Client: The target is TolB protein from Streptomyces.

Its sequence: MADIDGSPATRVTHTAGDDLHPTWSPDGKYLAFNRADASGHSRLIRMRLSTLAQTAITASGSHDWAPDWSHGNRIAFSRVDSSGYARLYLVRPDGTGPHRITAARLNDKNPSWSPDGTRLVFTRGGADDGDPEHLFLVRADGTGLTQLTKSDSHDLEADWRP

The starting minibinder: SRRELARLFAELFGDSDSRMARFFLLIAAAAGNPELIEATMEAVERLAKDDSEMSSLLEEGVEAARNGEEAFIRFFRRNRDRIKRLAARNPN

Predicted complex (target, then binder):
Amino acid sequence: MADIDGSPATRVTHTAGDDLHPTWSPDGKYLAFNRADASGHSRLIRMRLSTLAQTAITASGSHDWAPDWSHGNRIAFSRVDSSGYARLYLVRPDGTGPHRITAARLNDKNPSWSPDGTRLVFTRGGADDGDPEHLFLVRADGTGLTQLTKSDSHDLEADWRP
Amino acid sequence: SRRELARLFAELFGDSDSRMARFFLLIAAAAGNPELIEATMEAVERLAKDDSEMSSLLEEGVEAARNGEEAFIRFFRRNRDRIKRLAARNPN
């Protein structure tokens, strides 16, 4: 088991209960959230309110969490990818077009869309366990990365939601 | 807080995909949002009507969530044993 944040004995993945971030579709008909499998990996699930029927948004085998559904009908989320770091990704609600928007050798998590759906605020932690966390902004295309905080903080949460 | 709610969810449901877990996820996500609360109540009334005890619990949860996340967390904590008993009786 690889430890992506430099922490000994800490699994890279989060369990289903570690971070409760359900997010509604703009039309209120669907809820997206993450679900852990038996191996501790997590994927994104979409559930229809009217039936409770569920479908996967992301493929098995990745570790995806903390989805946030924009008014522009895109879902932002955190993924531990092949780099071993948590990166921000976007995907369409039907699961098509997943792509990365941050690329630093740092851990980016808990994205939240601006109200107009053009920017994301998120928490960036260092590569090593215990490194400080900071709030950052980035445009949806990955440009305009800007640090908002300089304090040595842990457990920062980013939230733009009205 | 969201962390506290997530911890309580994991305690009560783990990785379960039961109807109760699905309903409580919806209720938690609707907390403090009047339009989503009304839609969630409608879904509970329609989809849980054949189990009056579960329907009653879920409706109480929706009413708590109408008053925000903190009120819902208090409801969830206060009803822990009731939720566990009903979940055990309704595993799907």

Consultant: All structures and effects on binding here are computed from a model's assessment of the interface, not measured.

Client: What does the first trial, D17Q in a binder loop, do?

Consultant: Predicted affinity stays about level. Asp17 forms a salt bridge with target Arg35 and a hydrogen bond to target Gln54, while neutral Gln17 simply rests against Arg35. The charge pair therefore seems dispensable. The starting design remains the incumbent, the best so far.

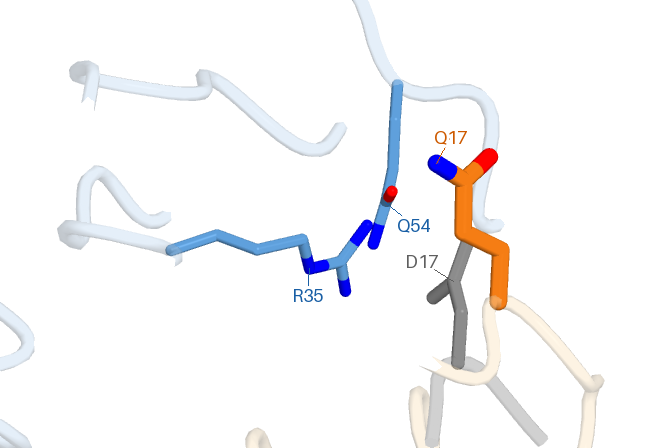
D17Q beside target Arg35 and Gln54, with the old side chain gray, the new one orange and target residues blue. Each close-up shows one of several predicted models, with close polar atoms joined by dashes; only those that persist from model to model count as bonds in the text.

Client: And A30Y, in the binder's second helix?

Consultant: Computed binding goes down sharply. Ala30 only grazes target Trp24, and with tyrosine the binder cannot be placed reliably. There may be no room for a ring here.

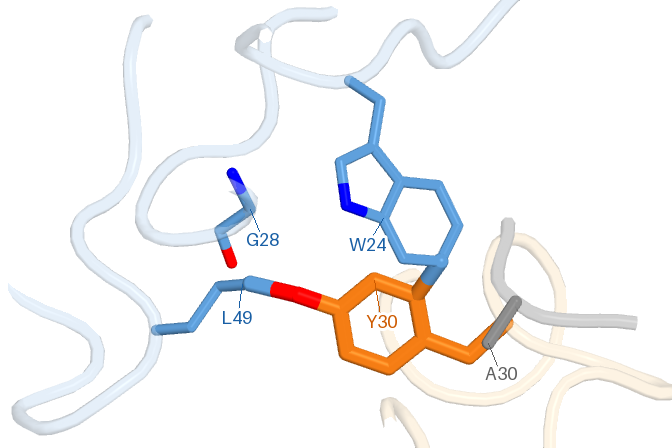
A30Y with target Trp24, Gly28 and Leu49.

Client: What about L26F/S56R, in the second and fourth helices?

Consultant: Predicted affinity rises, and both replacements join the incumbent. Like leucine, Phe26 lies against target Trp24, Leu31, Met47, Leu49 and Leu52, and its broader ring may fill this hydrophobic patch better. Binder position 56 has no consistent contact before or after, but this trial cannot divide the credit.

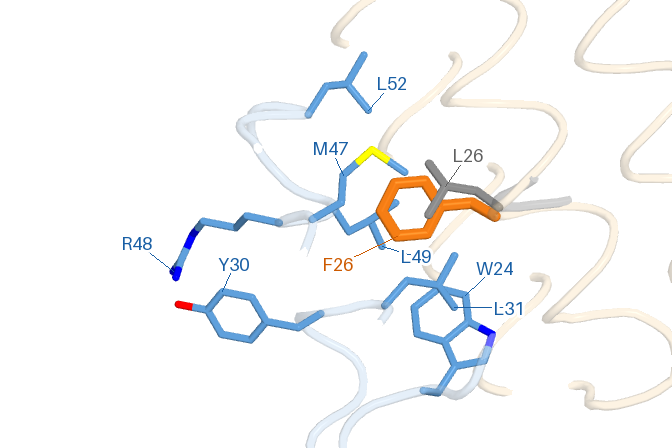
L26F among target residues including Trp24, Leu31, Met47, Leu49 and Leu52.

Client: How does A29V, in the second helix, compare with that?

Consultant: It is expected to hurt badly. Ala29 nestles among target Pro22, Trp24 and Leu31, with its backbone hydrogen-bonded to Trp24. Valine yields no trustworthy arrangement, so I can only infer that its branched side chain is too bulky for so close an approach.

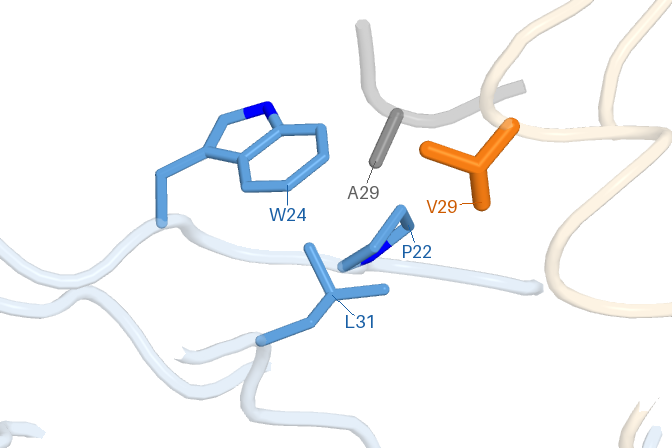
A29V with target Pro22, Trp24 and Leu31.

Client: What happens with L36K, in the third helix?

Consultant: Computed binding goes up, making this the new incumbent. Both leucine and lysine lean on target Trp24. Lysine can lay its carbon chain along an aromatic ring and offer a positive charge, which may suit this spot. Elsewhere, binder Arg2 gains a backbone hydrogen bond with target Leu20, so the cause need not be local.

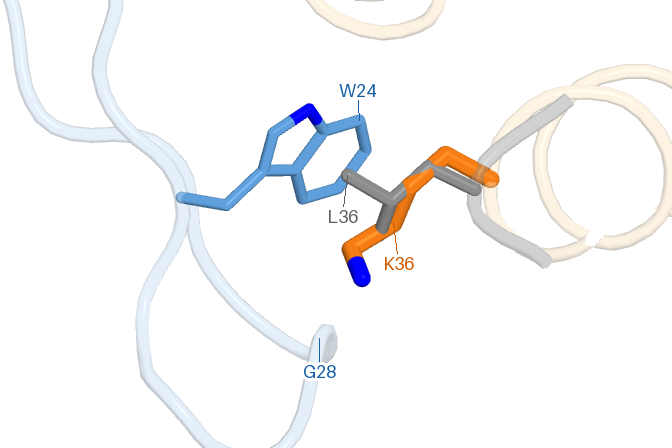
L36K with target Trp24 and Gly28.

Client: And L25Q, in the second helix?

Consultant: Predicted affinity falls steeply. Leu25 sits against target Leu20, Phe33 and Met47, whereas glutamine keeps only Met47. A polar amide is probably a poor match for this greasy surface.

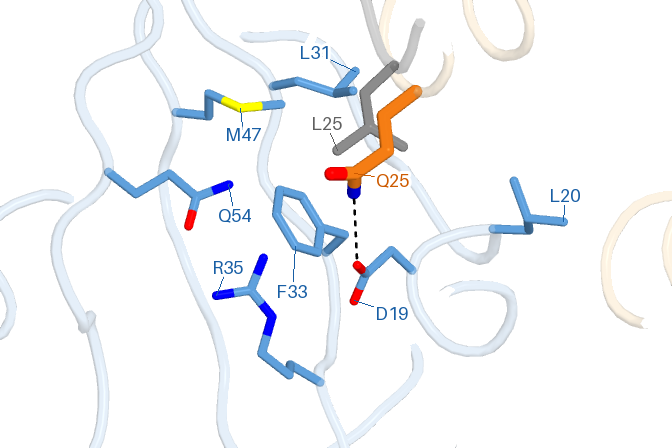
L25Q amid target residues including Leu20, Phe33 and Met47.

Client: What does R46K do in the third helix?

Consultant: Computed binding hardly moves, and the incumbent keeps Arg46. Arginine donates a hydrogen bond to the backbone of target Ser50, while lysine finds no lasting partner. That bond apparently contributes little.

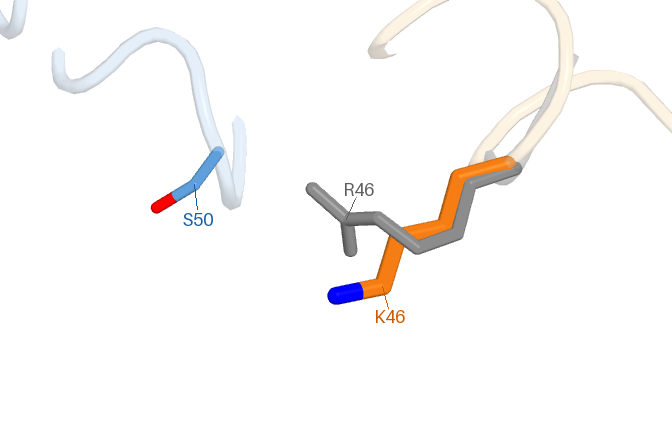
R46K with target Ser50.

Client: How about R22Y/K36M, in the second and third helices?

Consultant: Together they are expected to hurt a great deal. Arg22 lies along target Met47, Leu52 and Gln54 and hydrogen-bonds to the Leu52 backbone. Tyrosine leaves Leu52, meeting target Phe33 and bonding to Arg35 instead. Met36 retains target Trp24 and adds Gly28. Each replacement removes a positive charge, and either could be responsible.

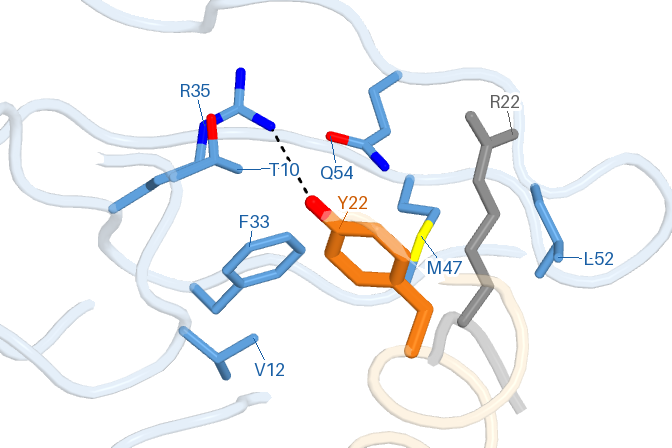
R22Y with target residues including Phe33, Arg35, Met47, Leu52 and Gln54.

Client: And A6S/D17E, in the first helix and the loop?

Consultant: Predicted affinity is essentially unchanged, so neither is carried forward. Ser6 keeps alanine's contacts with target Asp19 and Leu20 and adds a hydrogen bond to the Leu20 backbone. Glu17 preserves the salt bridge to target Arg35. Meanwhile, binder Arg2 loses its hold on target Asp19, Leu20 and His21, so gains and losses may cancel.

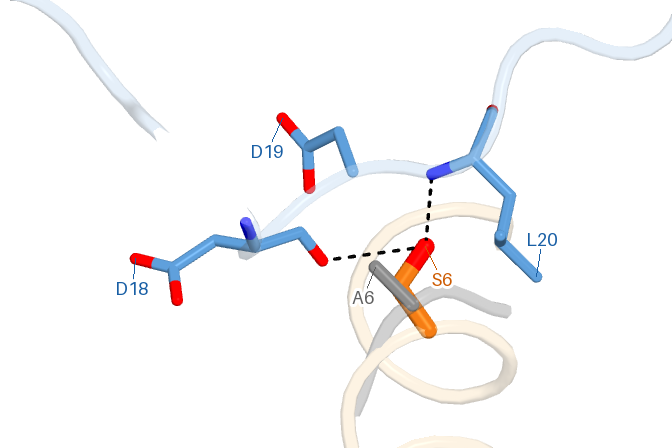
A6S with target Asp18, Asp19 and Leu20.

Client: What comes of R46Y, in the third helix?

Consultant: Computed binding goes far down. Tyrosine gives up the bond to target Ser50 and makes no stable contact, but that was also true of the tolerated lysine. The local contacts thus don't explain the drop. Perhaps this position needs a flexible or positively charged side chain.

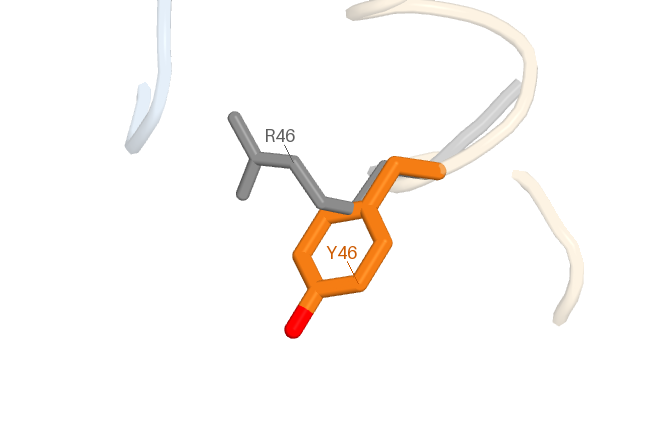
R46Y with the old binder laid onto the new pose, and no target residue near enough to draw.

Client: And D17L, in the loop?

Consultant: Predicted affinity falls. Leucine trades the salt bridge for nonpolar contact with target Phe33 and Arg35. Since glutamine loses that bridge at no evident cost, the likelier problem is placing a hydrophobic group beside the charged arginine.

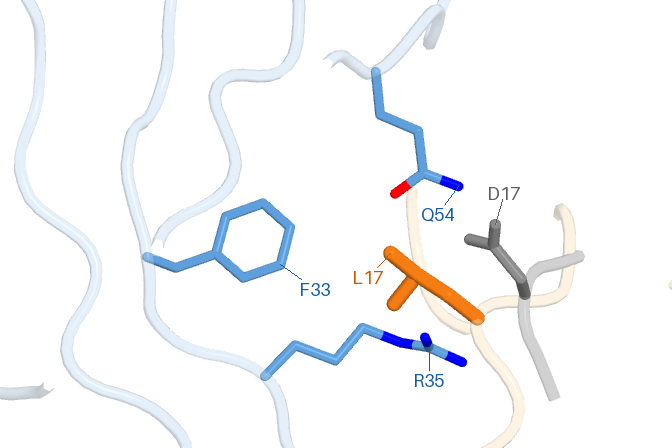
D17L with target Phe33, Arg35 and Gln54.

Client: How does L47T fare, in the third helix?

Consultant: This replacement is expected to hurt severely. Leu47 reaches target Thr51 and Leu52, while the shorter, more polar threonine merely brushes Ser50. Neighboring binder Arg46 also loses its hydrogen bond. Leucine's nonpolar reach probably helps seat this helix on the target loop.

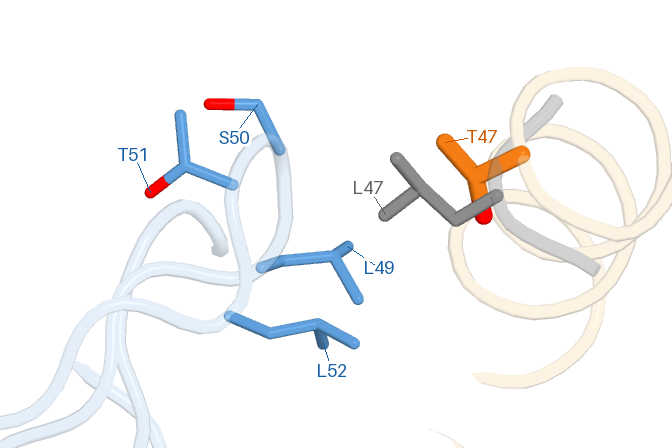
L47T with target Leu49, Ser50, Thr51 and Leu52.

Client: What about F9L/A30W, in the first and second helices?

Consultant: Computed binding goes down drastically. In the incumbent, Phe9 touches target Leu20 and Ala30 skims target Trp24; the variant has no dependable placement. Crowding by tryptophan would agree with A30Y, though losing the Phe9 ring could also matter.

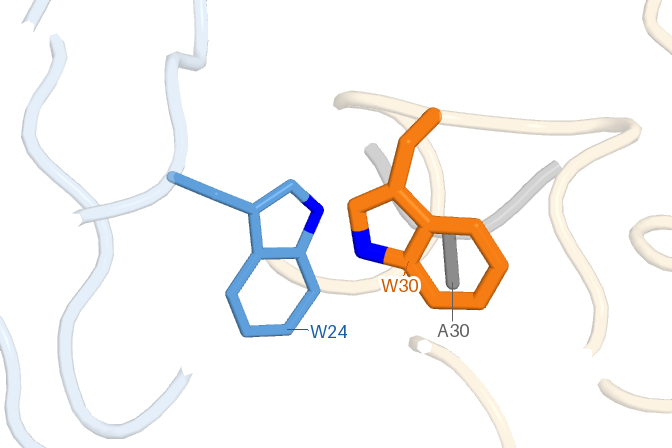
A30W near target Trp24, with the variant laid onto the earlier design's pose.

Client: And D17F/K36Y, in the loop and third helix?

Consultant: Predicted affinity falls with this pair. Phe17 exchanges the salt bridge for contact with target Phe33, Arg35, Met47 and Gln54, while Tyr36 keeps target Trp24 and adds Gly28. Touching more of the target is evidently not enough. The result fits a preference for polarity at binder position 17, but the loss of Lys36 may contribute.

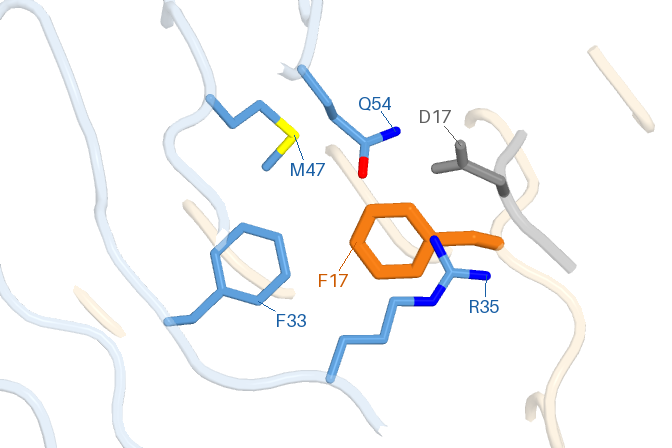
D17F with target Phe33, Arg35, Met47 and Gln54.

Client: What does F26I do, in the second helix?

Consultant: It is expected to hurt. The incumbent's Phe26 spans target Trp24, Leu31, Met47, Arg48, Leu49 and Leu52, but isoleucine reaches only Met47 and Leu49. Smaller and branched near the backbone, it seems to leave the patch underfilled.

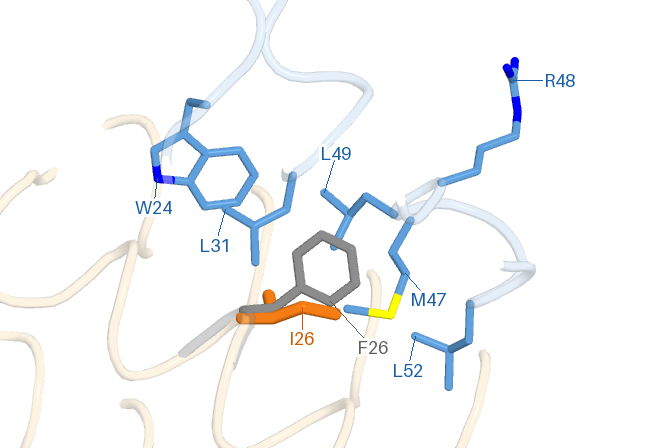
F26I with target Trp24, Leu31, Met47, Arg48, Leu49 and Leu52.

Client: And F26L, restoring the original residue?

Consultant: Computed binding goes down. Leucine holds on to target Leu31, Met47, Leu49 and Leu52 but misses Trp24 and Arg48. Because binder Arg56 stays in place, this trial isolates position 26 and supports crediting the ring for the earlier gain.

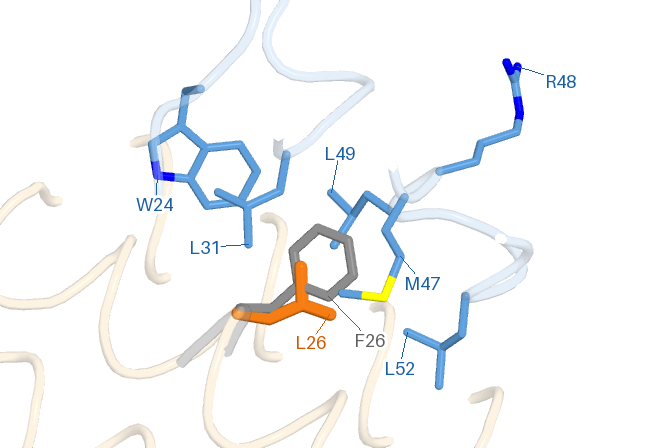
F26L with target Trp24, Leu31, Met47, Arg48, Leu49 and Leu52.

Client: Which design comes out best overall?

Consultant: The one carrying L26F/L36K/S56R. Its predicted binding is far better than the start's, and its interface is modelled with confidence.

Its sequence: SRRELARLFAELFGDSDSRMARFFLFIAAAAGNPEKIEATMEAVERLAKDDSEMSRLLEEGVEAARNGEEAFIRFFRRNRDRIKRLAARNPN

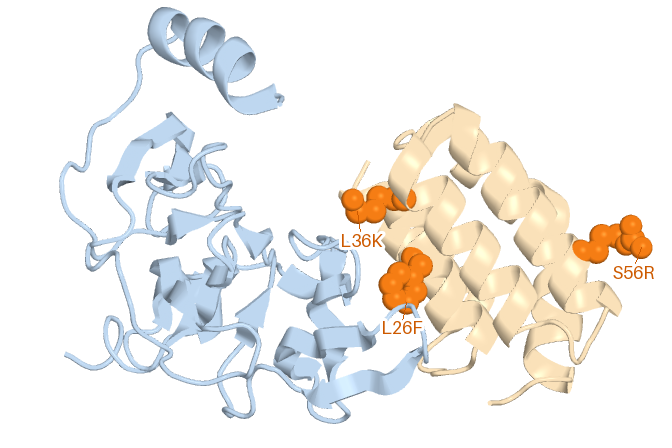
The whole final complex, with the target pale blue, the binder pale orange and side chains that differ from the start as orange spheres.

Client: So what does this target want from a binder?

Consultant: The predictions favor a hydrophobic face on the binder's second helix: leucine at 25 against target Leu20, Phe33 and Met47, an aromatic ring at 26 in the patch between target Trp24 and Leu52, and small alanines at 29 and 30. On the third helix, they favor lysine at 36 against target Trp24, leucine at 47 against target Thr51 and Leu52, and arginine or lysine at 46. Binder position 17 does best when polar, whether acidic or neutral. Binder Phe9 and Arg22 are sensible to keep, though neither is tested alone, and Arg56 has no demonstrated role.

The things to avoid in the binder are bulk at 29 or 30, polar replacements at 25 or 47, smaller aliphatic side chains at 26, tyrosine at 46 and hydrophobic residues at 17.